Side-chain replacements in a nanobody designed against a bacterial FeoA-like protein

The target was a bacterial ferrous iron transporter FeoA-like domain-containing protein.

Target sequence: MIPLSMVEKGKKVKVLRFRGGKGLEARLQNLGIMQGAVLTVINNSGGPVIVSRDNSRIVLGKGISHKVIVEYI

Starting nanobody, numbered sequentially along the chain: DVQLVESGGGLVHPGGSLRLSCAASGRTFIVNVMGWFRQAPGKDREFVAAIRLGDGKTYYADSVQGRFTISRDNDKNSVYLQMNSLKPEDTAVYYCAAAQILDDDIREEYFDYWGRGTQVTVSS

In silico complex, binder last:
């Protein structure tokens, strides 16, 4: 398992858990980023990570992407 | 998808005011930030203002701070840009834009949904 911030462009991952505060976790869940969610990394150039979920793009700040724990699929 | 339609543009004298509106339709629940960008002839498109739809936090470019006010009406899926103390430098096509963003920065490349734009002309 690795942080989302470490996943390179083009890879698909599944969300395992979140390592942050409850308020931020709730905001992620409202966007569909929760355990079991499948994300495709659209961009990761060292700043915000841009992911696709269900054909919608979501921009996640660098600090947030460090806290989303994923596995490759 | 999300569709965005701007209105309220026009011709106004320096010092005047205009109010722009942007109505969102379609799958509007997939966006959490809406805002305004503008492009003058021969220049790059630039950020003007944005609002986070969930809590109403606002963001402004330095060039419009204190003169422009962005607001929202979530029941109508709309945002508004009240433009006061208009200057000739504010002349541009104003574009409404929307995105899903969890970041403190607002950058043009983060926005997926764009309106067609509305012309604002400030001249004597």
């Amino acid at each position: 398992m690795i942080p989302l911030s470490m996943v390179e462009k083009g890879k698909k991952v599944k969300v395992l858990r979140f390592r942050g505060g409850k308020g931020l976790e709730a905001r992620l869940q409202n966007l569909g980023i929760m355990q079991g969610a499948v994300l495709t990394v659209i961009n990761n150039s060292g700043g915000p990570v841009i992911v696709s979920r269900d054909n919608s793009r979501i921009v996640l700040g660098k600090g947030i992407s460090h806290k989303v724990i994923v596995e490759y699929i | 998808d999300v569709q965005l339609v701007e209105s309220g543009g026009g011709l106004v004298h320096p010092g005047g005011s205009l109010r722009l509106s942007c109505a969102a339709s379609g799958r509007t629940f997939i966006v959490n930030v809406m805002g305004w960008f503008r492009q003058a002839p021969g220049k790059d498109r630039e950020f003007v203002a944005a609002i986070r739809l969930g809590d109403g936090k606002t963001y402004y470019a330095d060039s419009v701070q204190g003169r422009f006010t962005i607001s929202r009406d979530n029941d109508k899926n709309s945002v508004y840009l009240q433009m006061n103390s208009l200057k000739p430098e504010d002349t541009a096509v104003y574009y409404c834009a929307a995105a899903q963003i969890l970041d403190d920065d607002i950058r043009e490349e983060y926005f997926d949904y764009w309106g067609r734009g509305t012309q604002v002309t400030v001249s004597s």

All structures and effects described here were predicted by computation, and none was tested experimentally.

With L102H, the first candidate was predicted to rank far below the parent sequence, meaning the best design so far. In the nanobody's CDR3 loop, L102 had rested against target R27, L28, L31 and L60, while its backbone formed hydrogen bonds with target V59 and G61. The histidine variant could not be placed reliably. A polar, rigid ring was probably ill suited to this largely aliphatic patch between helix and strand.

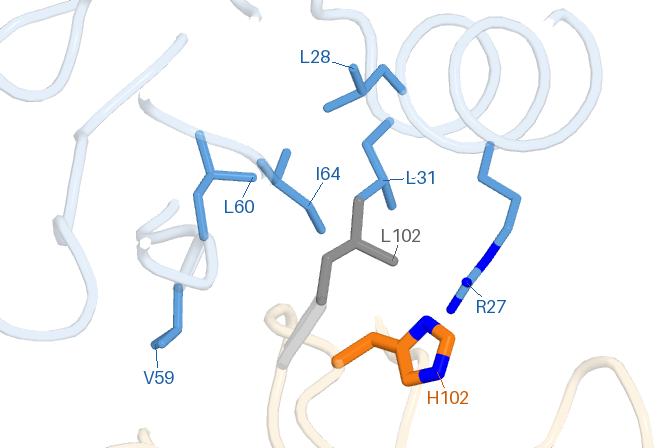
L102H overlaid on the parent pose near target R27, L28, L31 and L60, with the old side chain gray, the new one orange and target residues blue. These views use one predicted model apiece and draw its polar contacts as dashes; the text counts only contacts that most of the models share.

Against the parent sequence, the Y110D candidate lost on predicted affinity. Y110, also in CDR3, had covered target P48 and V59, and no dependable binding mode emerged with aspartate. The replacement presumably removed a broad hydrophobic face and left a charge beside nonpolar groups.

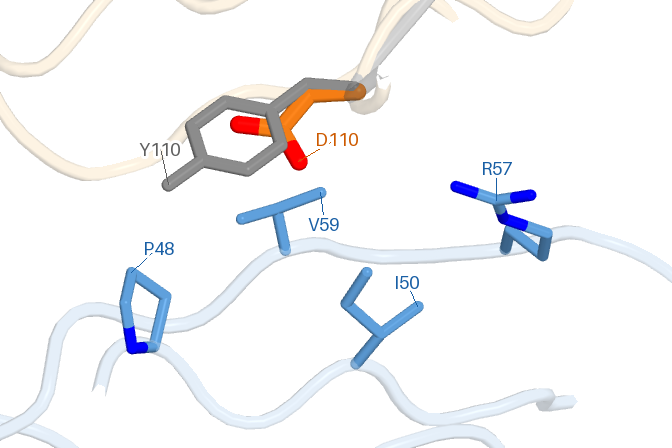
Y110D overlaid on the parent pose, with target P48, I50, R57 and V59.

The paired replacement Y110G/D112E tended to worsen modelled binding. The parent had used Y110 to contact target P48 and V59, and D112 to lie against target R57 and form a salt bridge with it. The candidate's position on the target was uncertain. Since glutamate retained the charge whereas glycine removed the ring, position 110 was the likelier cause, although the effects were not separated.

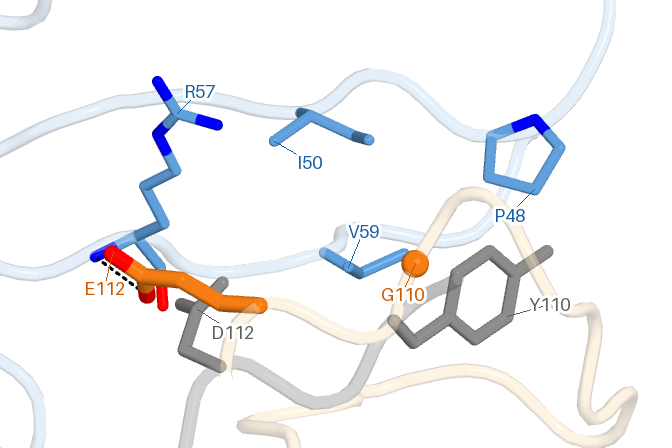
Y110G/D112E with target P48, I50, R57 and V59.

For Y110W, the prediction was essentially no change in binding, and the parent was retained. Tryptophan lay against target P48 and V59 just as tyrosine had. This suggested that an aromatic surface mattered here, with no particular need for the hydroxyl and no benefit from a larger ring system.

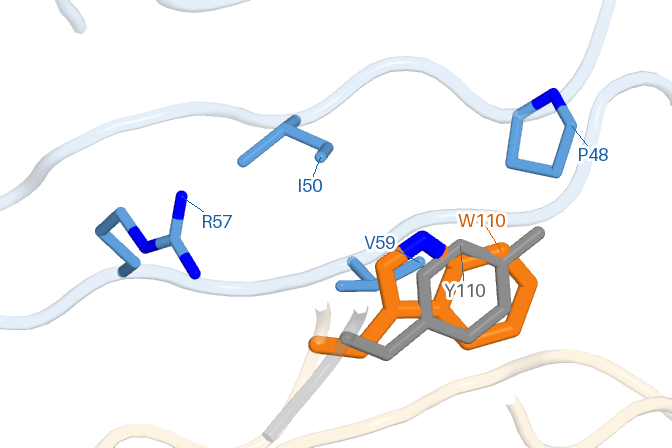
Y110W with target P48, I50, R57 and V59.

Against the target, D103I made for a worse binder in the prediction. D103 of CDR3 had sat against the target loop residues P48 and G61, whereas the isoleucine candidate had no well-defined pose. A branched, hydrophobic side chain may have been too bulky so close to the target backbone.

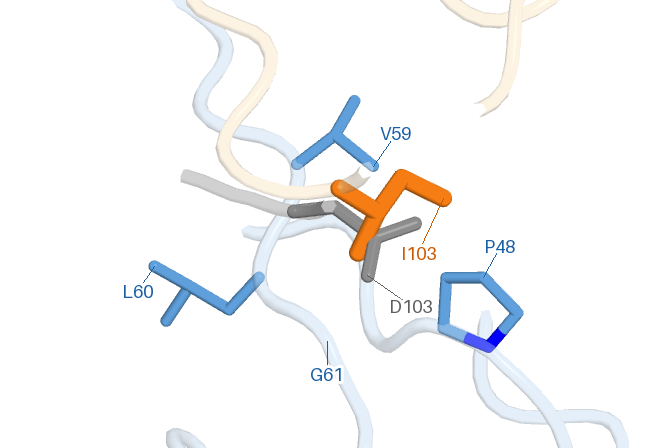
D103I with target P48, V59, L60 and G61.

With E109S, the nanobody was expected to rank alongside the parent sequence, which was kept. E109 of CDR3 had made a backbone hydrogen bond to target R57, and serine only grazed that residue. Neither this bond nor the glutamate's charge therefore appeared essential.

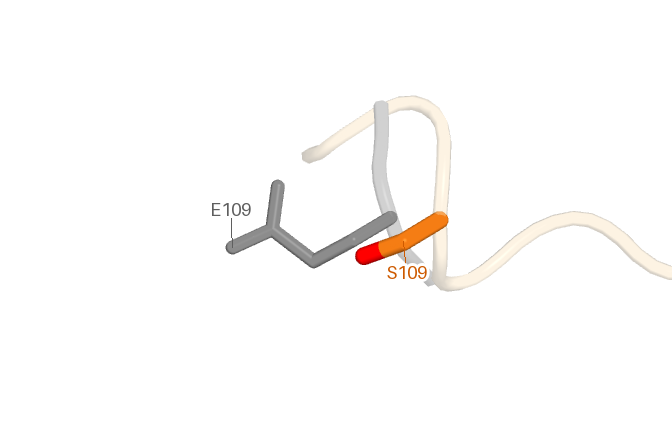
Close-up of E109S, with no target residue near enough to be drawn.

Relative to the parent, N32Y/E109P lost heavily on computed affinity. N32 in CDR1 had only brushed target L31, while E109 had provided the backbone hydrogen bond to target R57. No reliable complex was obtained. Proline could have distorted CDR3, or tyrosine could have crowded the target helix, and the candidate did not distinguish these possibilities.

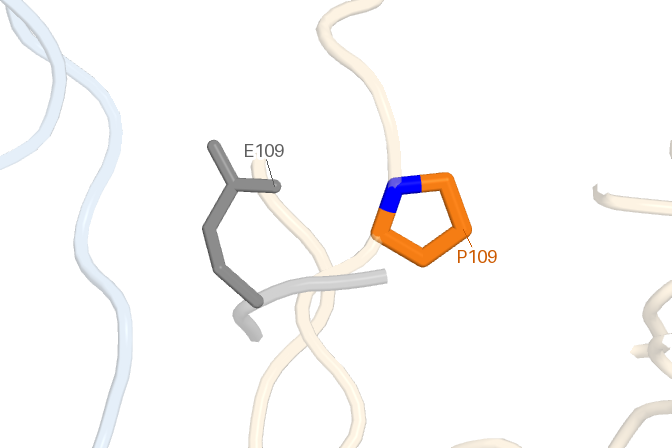
E109P overlaid on the parent pose, with no target residue near enough to be drawn.

The replacement D103S improved modelled binding and was carried forward. Where aspartate had pressed against target P48 and G61, serine made only light contact with these residues and with target V59. The gain thus did not seem to come from added packing. Considered with the isoleucine result, it suggested that this position preferred a small polar group, perhaps because serine avoided both crowding and the cost of partly burying a charge.

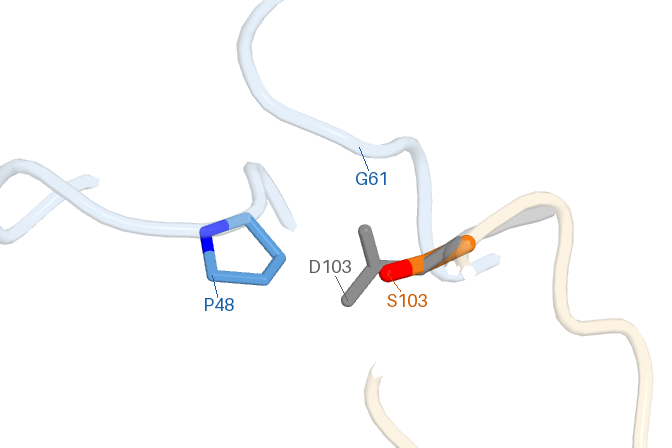
D103S with target P48 and G61.

For I101P/D105E, the predicted result was a large reduction in binding. Within CDR3, I101 had leaned on target V59 and D105 had scarcely reached target P48. The candidate could not be positioned with confidence. Proline restricts the backbone and lacks an amide hydrogen, so it may have disrupted the strand-like pairing made by nanobody residues 100 and 102, though a contribution from D105E could not be excluded.

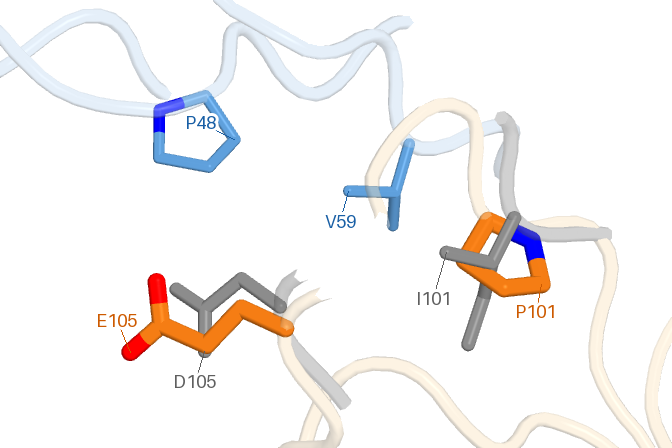
I101P/D105E overlaid on the parent pose, with target P48 and V59.

Q100V made for a better predicted binder and became the new parent sequence. In the preceding parent, this CDR3 glutamine had contacted target I58 and paired through its backbone with target V59. Valine preserved both interactions and also reached target L31. Its nonpolar side chain and preference for extended conformations plausibly suited this strand edge. Elsewhere, nanobody S103 settled against target P48, while L102 lost its packing with target L28 and L31, and D112 lost its salt bridge to target R57.

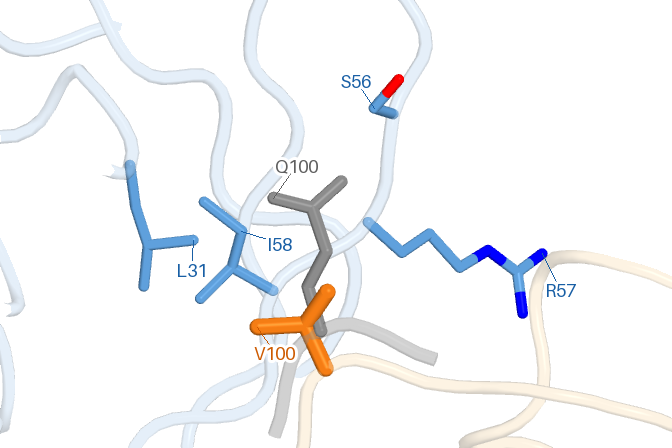
Q100V with target L31, S56, R57 and I58.

With L102V, the candidate was predicted to fall far below the parent. Leucine had by then been in contact with target R27, L60 and I64. Valine touched target L28, L60 and I64 and kept the backbone bonds to target V59 and G61, but the pose shifted. Nanobody S103, E109 and Y110 lost their respective contacts with target P48, R57 and I50, and nanobody R52 approached the similarly charged target R27. Hydrophobicity alone was evidently insufficient, and leucine's length and shape probably helped to seat the whole loop.

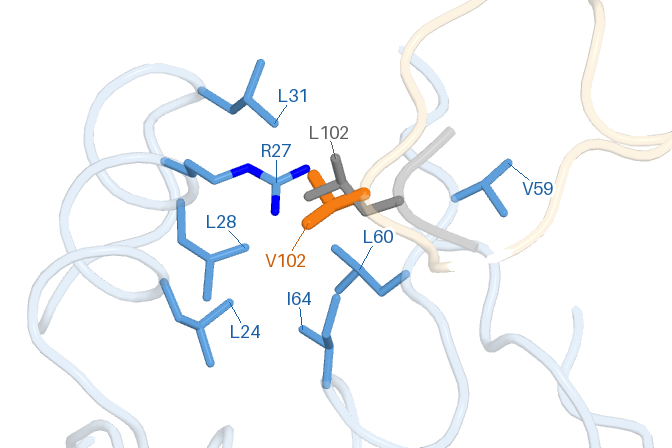
L102V with target L24, R27, L28, L31, V59, L60 and I64.

Compared with the parent, the Y110E candidate lost a great deal of predicted affinity. The tyrosine now lay across target I50 and V59, and the glutamate variant yielded no trustworthy pose. As with aspartate, a carboxylate appeared to be a poor partner for these hydrophobic strand residues.

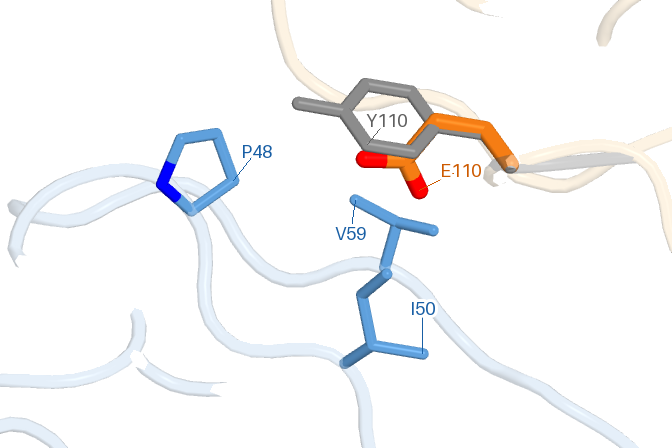
Y110E overlaid on the parent pose, with target P48, I50 and V59.

The replacement Y110N greatly worsened modelled binding. Again the ring that had covered target I50 and V59 was removed, and the complex was left undefined. Because asparagine is neutral, charge alone could not account for the losses at this position. The absence of a large aromatic side chain was their common feature.

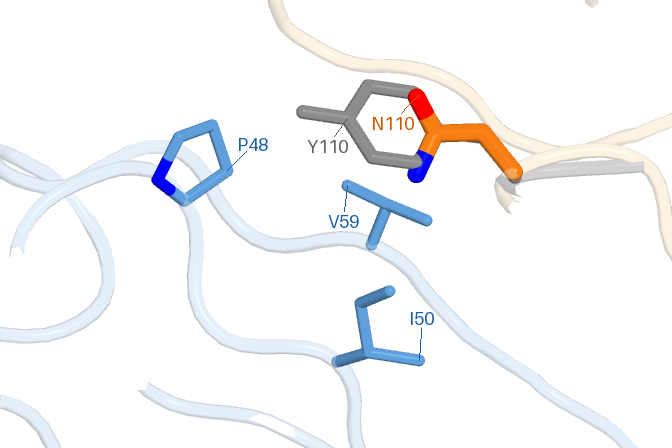
Y110N overlaid on the parent pose, with target P48, I50 and V59.

For I101Y, the calculation indicated sharply reduced binding. Isoleucine had rested on target V59, whereas the tyrosine candidate adopted no convincing arrangement. The ring may have been too large for a position lying between the nanobody residues that paired with the target backbone.

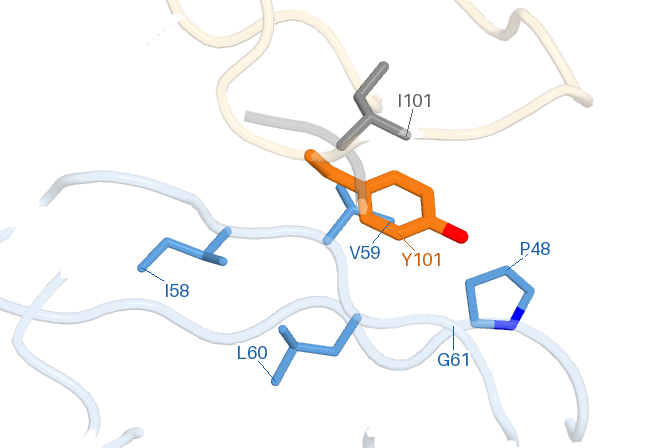
I101Y overlaid on the parent pose, with target P48, I58, V59, L60 and G61.

Against the target, R52D made for an essentially unchanged binder in the prediction and was not adopted. R52 in CDR2 had no persistent target contact in the parent, while aspartate formed a salt bridge with target R27. Nanobody L102 regained target L28 and L31, and D112 recovered its salt bridge with target R57. However, S103 lost its packing on target P48, and the hydrogen bonds from D112 to the target R57 backbone and from Y113 to target S56 disappeared. These changes may have cancelled out, and exposed salt bridges often contribute little in water.

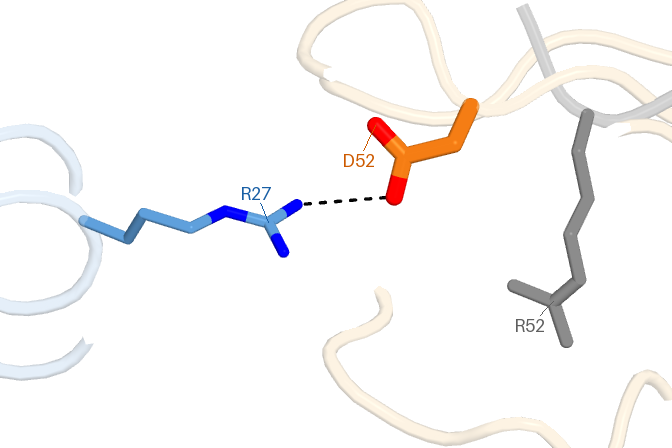
R52D with target R27.

With K57R/D112A, the nanobody was predicted to rank above the parent, and both replacements were carried forward. Nanobody position 57, in CDR2, made no lasting target contact as either lysine or arginine. A112 stayed against target R57 but lacked the aspartate's hydrogen bond to that residue's backbone. Nanobody E109 gained a hydrogen bond to target N43, while Y113 lost its bond to target S56. The contacts did not clearly explain the gain, and neither replacement could be credited alone, but an acid at position 112 was apparently dispensable.

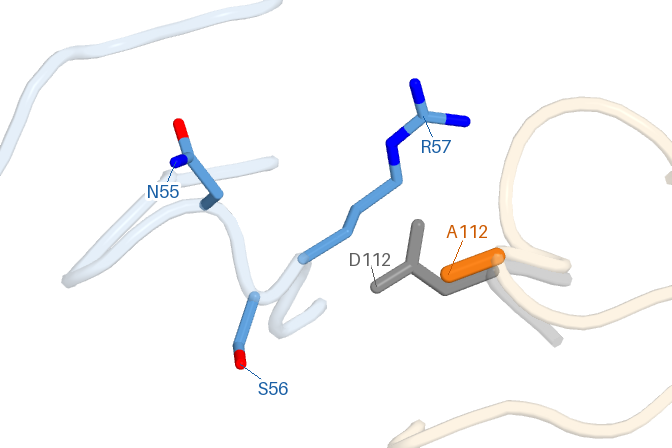
D112A with target N55, S56 and R57.

Against this parent sequence, the I101N candidate won on computed affinity and was adopted. Asparagine lay against target V59 as isoleucine had, and nanobody Y113 regained its hydrogen bond to target S56. The local contacts offered little explanation for the improvement. Together with the tyrosine result, it suggested that moderate size mattered more here than hydrophobicity.

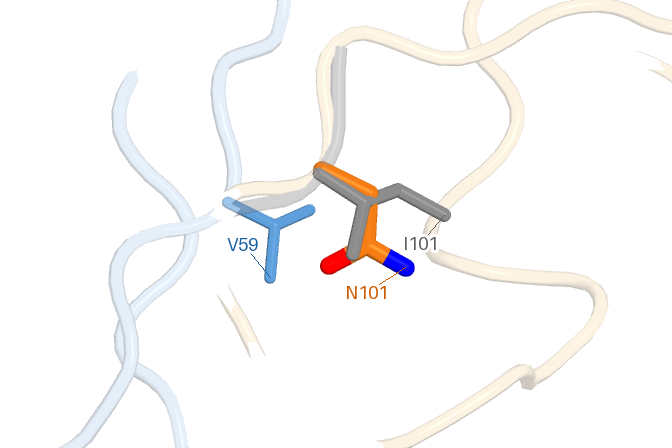
I101N with target V59.

The best design overall carried K57R/Q100V/I101N/D103S/D112A. It was predicted to bind far better than the starting nanobody, and its interface was modelled with confidence.

Final sequence: DVQLVESGGGLVHPGGSLRLSCAASGRTFIVNVMGWFRQAPGKDREFVAAIRLGDGRTYYADSVQGRFTISRDNDKNSVYLQMNSLKPEDTAVYYCAAAVNLSDDIREEYFAYWGRGTQVTVSS

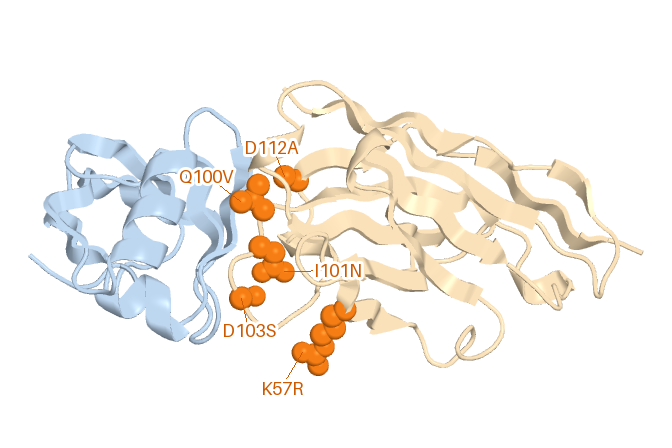
The final complex, with the target pale blue, the nanobody pale orange and the side chains that differ from the start as orange spheres.

Taken together, the predictions favored a CDR3 that paired with the target backbone at V59 and G61 through nanobody positions 100 and 102. They favored valine at 100, against target L31 and I58, and leucine at 102, against target L60 and I64. Position 110 called for a large aromatic residue, tyrosine or tryptophan, over the hydrophobic surface formed by target P48, I50 and V59. Modest polar side chains suited the intervening sites, with asparagine at 101 beside target V59 and serine at 103 beside target P48. Around this core, nanobody I30 rested on target L31, A112 on target R57, and Y113 bonded to target S56, while E109 engaged target N43, I50 and R57, although serine had been tolerated at 109 earlier.

The predictions disfavored histidine or valine at 102, small or acidic residues at 110, tyrosine at 101 and isoleucine at 103. Proline in CDR3 also warranted caution, although it appeared only alongside other replacements. Adding a salt bridge to target R27 brought no net gain, and the one to target R57 could be given up. In the models, this target rewarded backbone pairing and well-fitted hydrophobic side chains more than complementary charge.